Biochemist: The target is the Novel toxin 15 domain-containing protein from Streptococcus.

Target sequence: MQFNRNAKHDADEFSRQLKNQQDGMNKLTVEDYVKNRGDYLANGRSSAGNAAQQAARDNAYNNKVSELLSNETVDSLEEAERQAKNWLDTQAALHDPDQVAGGFMNNVTGVGDAGVNSSIGSQWKTRIGAVDEVVDEIVRTTPYDNLSKIYLDVKLVP

Starting minibinder: MKSLREQREENLARARELYARAEGPEGRSEAFLAEARAFFEEVRDFFYDHSDAFVMLRQGPGADEAIYSKNQLRRIVKELERELAQ

The two are predicted to dock like this:
């Protein structure tokens, strides 16, 4: 499944986020996907994952502060905190995969470039239909108790 | 080297042969299921490299492998038929 990188986005960051969404998606059973995709279609993105998003942001902030203090160029804790906060404002909490693609609302694995995350999320809207078609067919042709024992197996290509 | 069309034709011929056997009495035999698994591993990279829209599936522990294998073979046959019709 091909995703397109905007030329202004860093290639390593794009590949990193896409790989993380691939790995997260391939942990979903058909049963997980049906439930989460159905919830998204009915209700949109869930705000119930806010605690997981805040925990990921707090962890990223603390790690950035520690990095800045141990690296060199900041002269004080206050400057490290200011730089960490400014950096965090460029970051989004990463769902792996995106809730639009059947991700769990509380599966937040860290932070990453917000522009890249938004671009991948937007591109799911025109691609997720292929997954919906496969899953709908499997639901029709498979005993219910097997749906928790069959996994997605996608490759997301930059 | 084989062309992409020739590779699709070979994969289709093999998928059709396996699907016919999956519908028959041997479709639950361990020998057939092992052959189907080997085929799925062989074509997984082919679909990753040459089919942007086709979604593979993976069987986990405890699934009915005969039902899974038959359904997966049907999907592979239909996708290759669609691609070759273009």
């Amino acid at each position: 499944m091909q995703f397109n990188r905007n030329a202004k986005h860093d290639a390593d960051e794009f590949s990193r986020q896409l790989k993380n969404q691939q790995d997260g998606m391939n942990k979903l059973t058909v049963e997980d996907y049906v439930k989460n995709r159905g919830d998204y279609l009915a209700n949109g993105r869930s705000s119930a994952g806010n605690a997981a998003q805040q925990a990921a942001r707090d962890n990223a902030y603390n790690n950035k502060v520690s990095e800045l203090l141990s690296n060199e160029t900041v002269d004080s804790l206050e400057e490290a905190e200011r730089q960490a906060k400014n950096w965090l404002d460029t970051q989004a909490a990463l769902h792996d995969p995106d809730q639009v693609a059947g991700g769990f609302m509380n599966n937040v694995t860290g932070v990453g470039d917000a522009g890249v995350n938004s671009s991948i999320g937007s591109q799911w809207k025109t691609r997720i239909g292929a997954v919906d078609e496969v899953v709908d067919e499997i639901v029709r042709t498979t005993p219910y108790d097997n749906l928790s024992k069959i996994y997605l197996d996608v490759k997301l290509v930059p | 080297m084989k062309s992409l069309r020739e590779q699709r034709e070979e994969n289709l011929a093999r998928a059709r042969e396996l699907y016919a056997r999956a519908e028959g009495p041997e479709g639950r035999s361990e020998a057939f299921l092992a052959e189907a698994r080997a085929f799925f591993e062989e074509v997984r990279d082919f679909f990753y490299d040459h089919s942007d829209a086709f979604v593979m599936l993976r069987q986990g522990p405890g699934a009915d492998e005969a039902i899974y294998s038959k359904n997966q073979l049907r999907r592979i046959v239909k996708e290759l038929e669609r691609e070759l019709a273009q």

Structural biologist: Every structure and outcome here is computed, and none is measured.

Biochemist: What happens with L57R and R75K in the binder?

Structural biologist: Leu57, in the binder's strand, nestles against the target's Val134, Ile138, Ile150 and Leu152, and Arg75, in the third helix, lies against target Val134 and Glu137. The pair is predicted to weaken binding greatly, so the start remains the running best. No reliable bound arrangement emerges, plausibly because Arg57 brings charge to a hydrophobic patch.

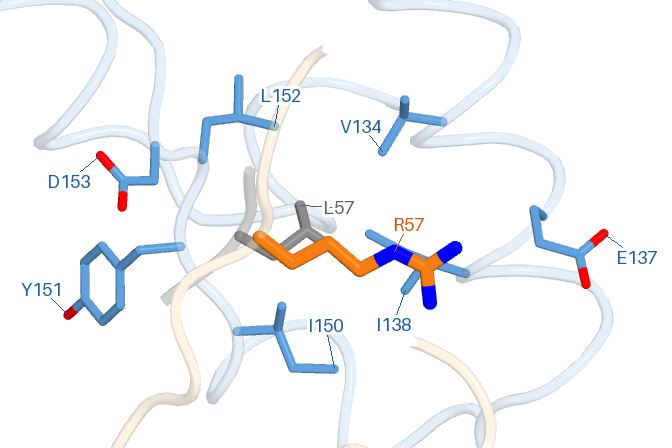
L57R near target Val134, Ile138, Ile150 and Leu152, with the old side chain gray, the new one orange and target residues blue. Throughout, dashed lines are the polar contacts of just the one model drawn; a bond that most other predictions lack is treated as absent in the text.

Biochemist: What about G60F with R75H?

Structural biologist: Gly60, in a loop, forms a backbone hydrogen bond with target Lys149, while Arg75 meets target Val134 and Glu137. These replacements are expected to hurt. Phe60 touches target Lys149 and Ile150 but loses the hydrogen bond, and His75 keeps only Val134. The loop may need glycine's flexibility, though either change could be responsible.

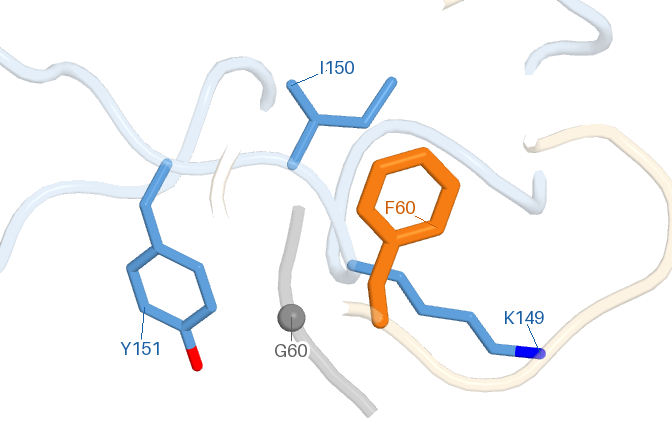
G60F beside target Lys149, Ile150 and Tyr151.

Biochemist: And N71K with R75K, both in the third helix?

Structural biologist: Asn71 hydrogen-bonds to target Thr141 and Thr142, a turn from Arg75 on target Val134 and Glu137. This variant is predicted to bind far more weakly. It cannot be placed with confidence, so I can only suggest that lysine is a poor substitute for the short, neutral amide at 71. Lys75 may share the blame.

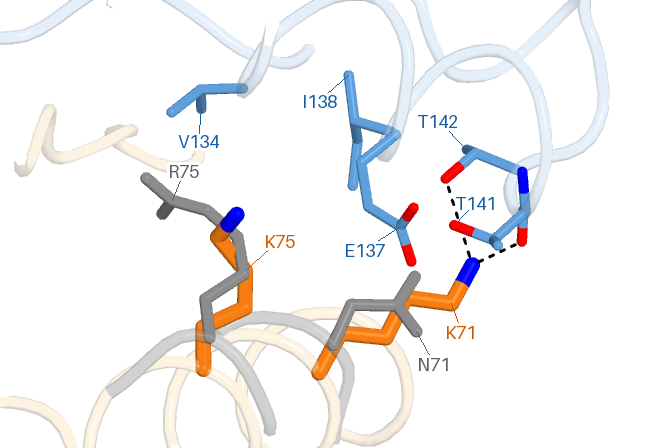
N71K and R75K with target Val134, Glu137, Thr141 and Thr142.

Biochemist: What does M56K do on its own?

Structural biologist: Met56, in the strand, pairs its backbone with target Asp153 and lies against that residue. Lysine is expected to hurt badly. Both contacts persist, so they don't explain the result; a nearby aspartate evidently doesn't guarantee a gain from positive charge.

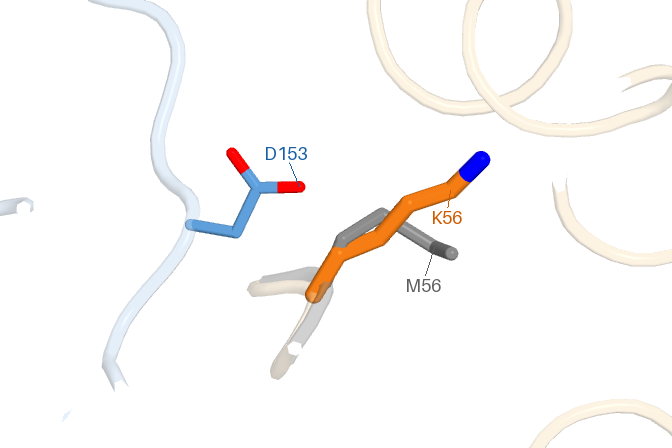
M56K next to target Asp153.

Biochemist: How does L57R fare alongside Q59E?

Structural biologist: Both sit in the binder's strand, Leu57 on the target's hydrophobic patch and Gln59 grazing its Lys149. Much weaker binding is predicted, again without a trustworthy complex. Arg57 is the common suspect, since pulling a charged group out of water and onto nonpolar side chains is costly, although it never appears alone.

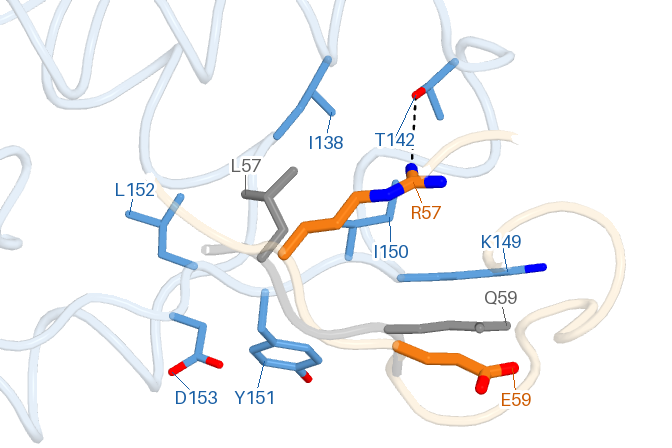
L57R and Q59E near target Ile138, Lys149, Ile150 and Leu152.

Biochemist: What do D52V and I67Y do?

Structural biologist: The loop residue Asp52 brushes target Met1 and Gln2, and Ile67, in the third helix, rests on target Pro143. Together the replacements are predicted to weaken binding. Val52 gains a backbone hydrogen bond with Met1 and Tyr67 stays on Pro143, but binder Tyr68 loses target Ile150. Perhaps the larger side chain at 67 shifts the helix.

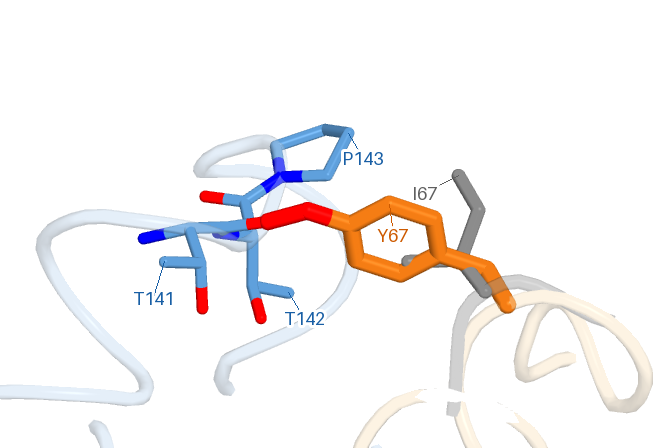
I67Y beside target Thr141, Thr142 and Pro143.

Biochemist: What about Y48W?

Structural biologist: Tyr48, in the second helix, hydrogen-bonds to target Asp153 and covers Asp153, Val154 and Lys155. Predicted binding is essentially unchanged, and the start is still the running best. Trp48 covers the same residues without the hydrogen bonds, and binder Asp52 gains a backbone bond to target Met1. The ring seems to matter more than the hydroxyl.

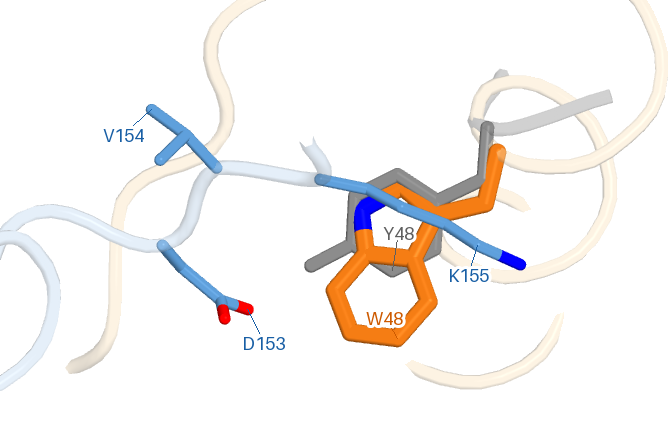
Y48W against target Asp153, Val154 and Lys155.

Biochemist: And Y48F with R75Y?

Structural biologist: Tyr48 has those bonds to target Asp153, and Arg75 lies on target Val134 and Glu137. This variant is predicted to bind more tightly and becomes the running best. Phe48 keeps the ring's contacts, while Tyr75 touches only Val134. Binder Val55 gains target Val154, and binder Arg58 leaves Asp153. A plain ring may be easier to bury at 48, but neither replacement can take sole credit.

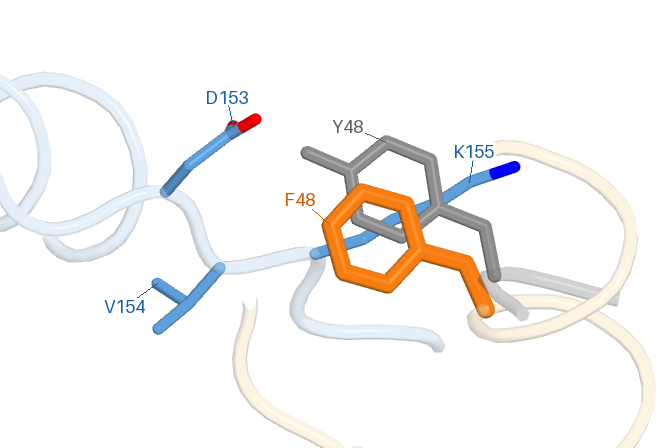
Y48F against target Asp153, Val154 and Lys155.

Biochemist: What does M56F do on that background?

Structural biologist: Met56 meets target Asp153 through packing and a backbone hydrogen bond. Phenylalanine is predicted to strengthen binding and is carried forward. The contacts are the same, so the reason is uncertain; a broad ring may cover the surface better or steady the strand.

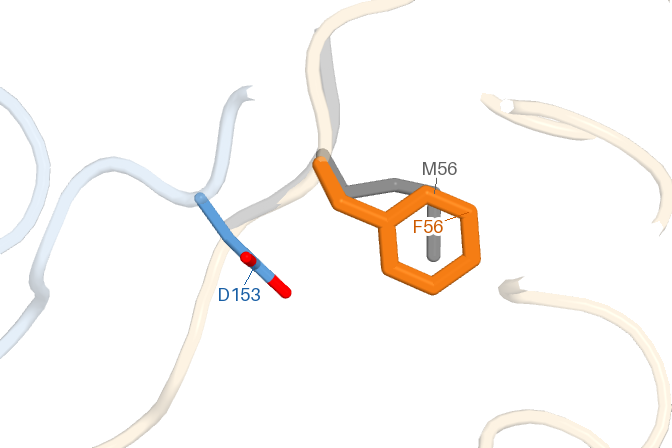
M56F next to target Asp153.

Biochemist: How about D52M and N71M?

Structural biologist: Asp52 skims target Gln2, while Asn71 touches target Ile138 and hydrogen-bonds to Thr141 and Thr142. Little difference in binding is expected, and the running best stands. Met52 finds no lasting partner, and Met71 lies against target Ile138, Thr142 and Ile150. Among other shifts, binder Asp49 loses its salt bridge to target Lys155, and binder Asp64 its bond to target Asn146. New packing may offset the polar losses.

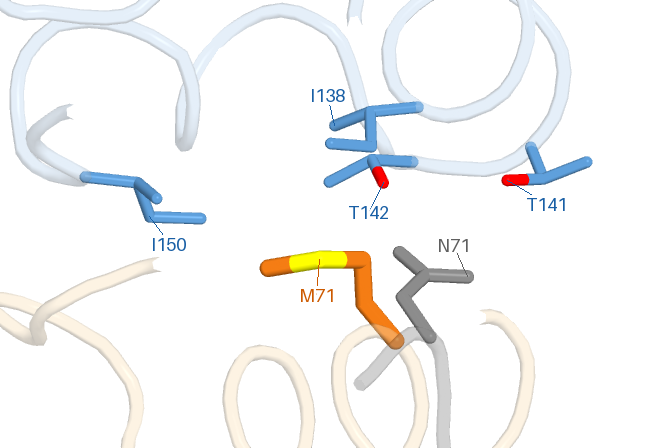
N71M among target Ile138, Thr141, Thr142 and Ile150.

Biochemist: What follows from D49Y with L57Y?

Structural biologist: Asp49, in the second helix, makes that salt bridge, and Leu57 here contacts target Ile138 and Ile150. The pair is predicted to weaken binding sharply. Tyr49 has no stable contact. Tyr57 reaches target Val134, Ile138 and Ile150, but binder Ile67 and Asn71 lose their packing against target Thr142 and Ile138, respectively. Crowding, the missing salt bridge or both could be responsible.

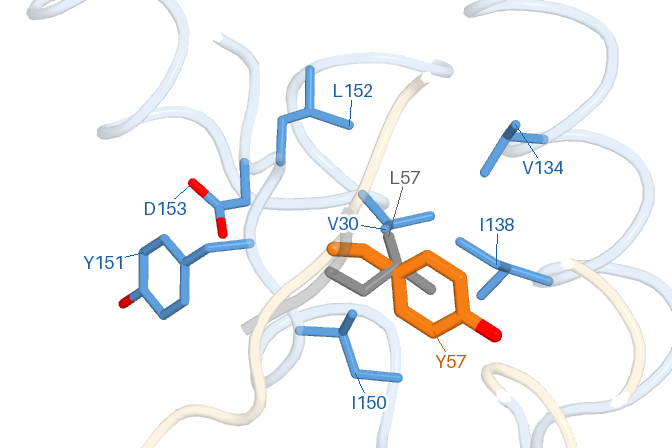
L57Y near target Val134, Ile138, Ile150 and Leu152.

Biochemist: And Q59P with Y75R?

Structural biologist: Gln59 only grazes target Lys149 and Ile150, and Tyr75 rests on target Val134. The combination is expected to help and becomes the running best. Pro59 remains peripheral, the restored Arg75 regains target Glu137, and binder Leu57 picks up target Leu152. Proline may stiffen the strand's end and arginine may suit the acidic neighbor, but their contributions aren't separated.

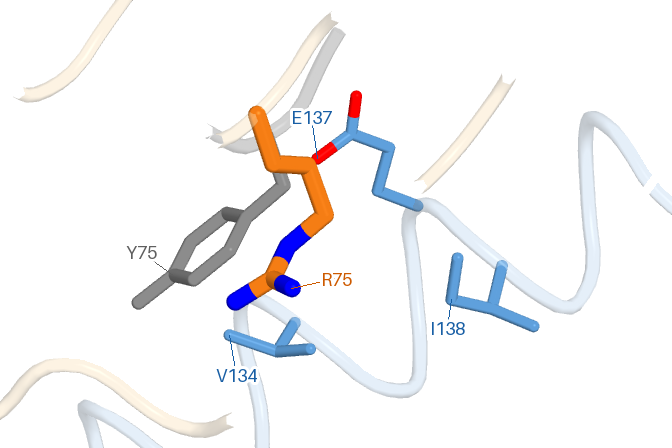
Y75R beside target Val134, Glu137 and Ile138.

Biochemist: What about L57P and D64E?

Structural biologist: Leu57 spans the hydrophobic patch, and the loop's Asp64 bonds through its backbone to target Asn146. Predicted binding holds about level, so neither is kept. Pro57 touches only target Val134 and Ile138, while Glu64 retains the bond and adds packing against Asn146. Binder Arg75 gains a salt bridge to target Glu137. Such gains may compensate for a smaller, still nonpolar residue at 57.

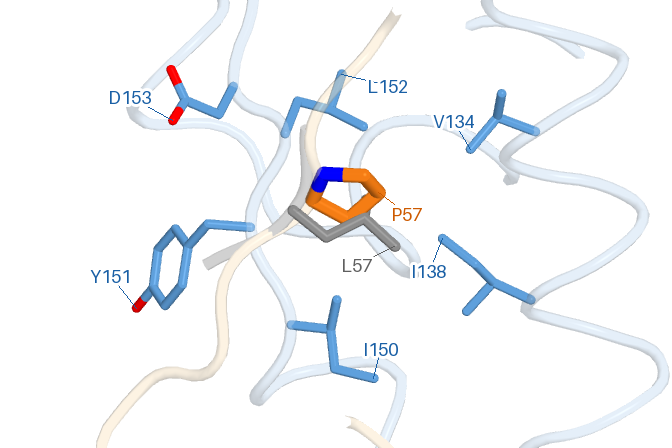
L57P near target Val134, Ile138, Ile150 and Leu152.

Biochemist: How do L57D and R58E fare?

Structural biologist: Next to Leu57 on its patch, Arg58 pairs its backbone with target Tyr151, leans on it and hydrogen-bonds to the backbone of target Asn26. The variant is predicted to bind far more weakly. No dependable complex emerges; burying Asp57's charge is a likely cost, and Glu58 might be repelled by target Asp153.

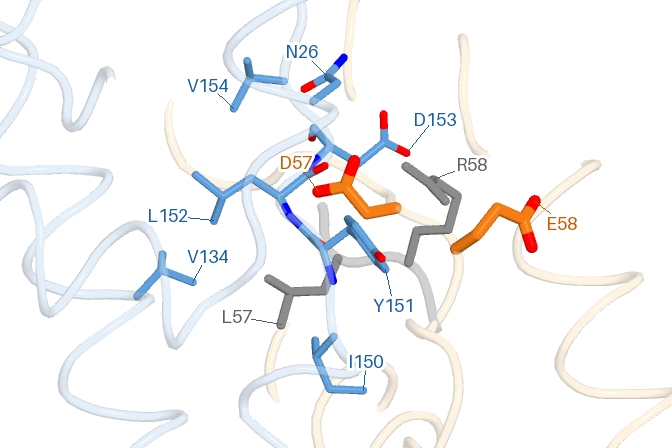
L57D and R58E laid onto the earlier design's pose, near target Asn26, Val134, Tyr151 and Asp153.

Biochemist: What does F56V do?

Structural biologist: Phe56 lies against target Asp153 and shares a backbone hydrogen bond with it. Valine is expected to hurt. Those contacts survive, while binder Asn71 trades target Ile138 for a bond to Thr141's backbone. Since valine favors strands, phenylalanine's advantage probably involves its larger nonpolar surface.

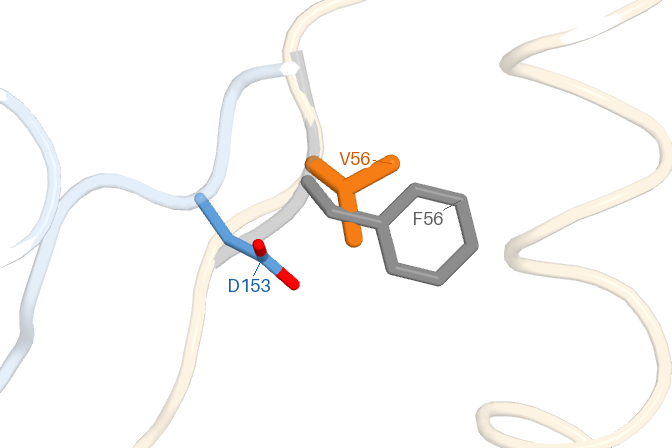
F56V next to target Asp153.

Biochemist: And R58S with R74T?

Structural biologist: Arg58 engages target Asn26 and Tyr151, and Arg74, in the third helix, forms a salt bridge with target Glu137. No clear change in binding is predicted, so the running best stays. Ser58 keeps the backbone pairing and bonds to target Asp153. Thr74 hardly reaches Glu137, which binder Arg75 also leaves. Either the replaced arginines contribute little or the new bond may compensate.

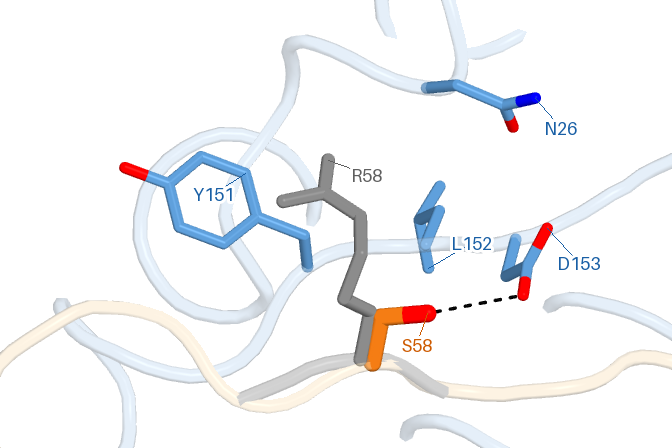
R58S near target Asn26, Tyr151 and Asp153.

Biochemist: Which design is best overall?

Structural biologist: The one carrying Y48F, M56F and Q59P, which is predicted to bind far more tightly than the start.

Its sequence: MKSLREQREENLARARELYARAEGPEGRSEAFLAEARAFFEEVRDFFFDHSDAFVFLRPGPGADEAIYSKNQLRRIVKELERELAQ

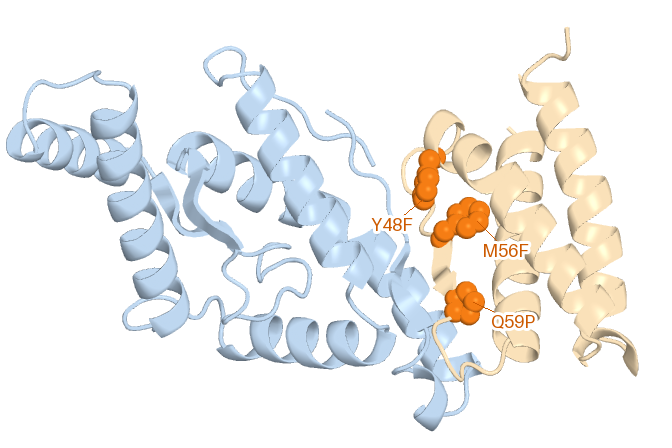
The final complex, with the target pale blue, the binder pale orange and the side chains from Y48F, M56F and Q59P as orange spheres.

Biochemist: What does this target want from a binder?

Structural biologist: The predictions favor backbone pairing from binder positions 56, 58 and 60 to target Asp153, Tyr151 and Lys149, with phenylalanine at 56, leucine at 57 on the hydrophobic patch, and glycine at 60. They favor an aromatic ring at 48, with no need for a hydroxyl. Along the third helix, the best design sets Ile67 on target Pro143, Tyr68 on Ile150, Asn71 by Thr141 and Thr142, and Arg75 on Val134 and Glu137. The predictions argue against lysine or valine at 56 and, from paired replacements only, against charge or a bulky ring at 57 and lysine at 71.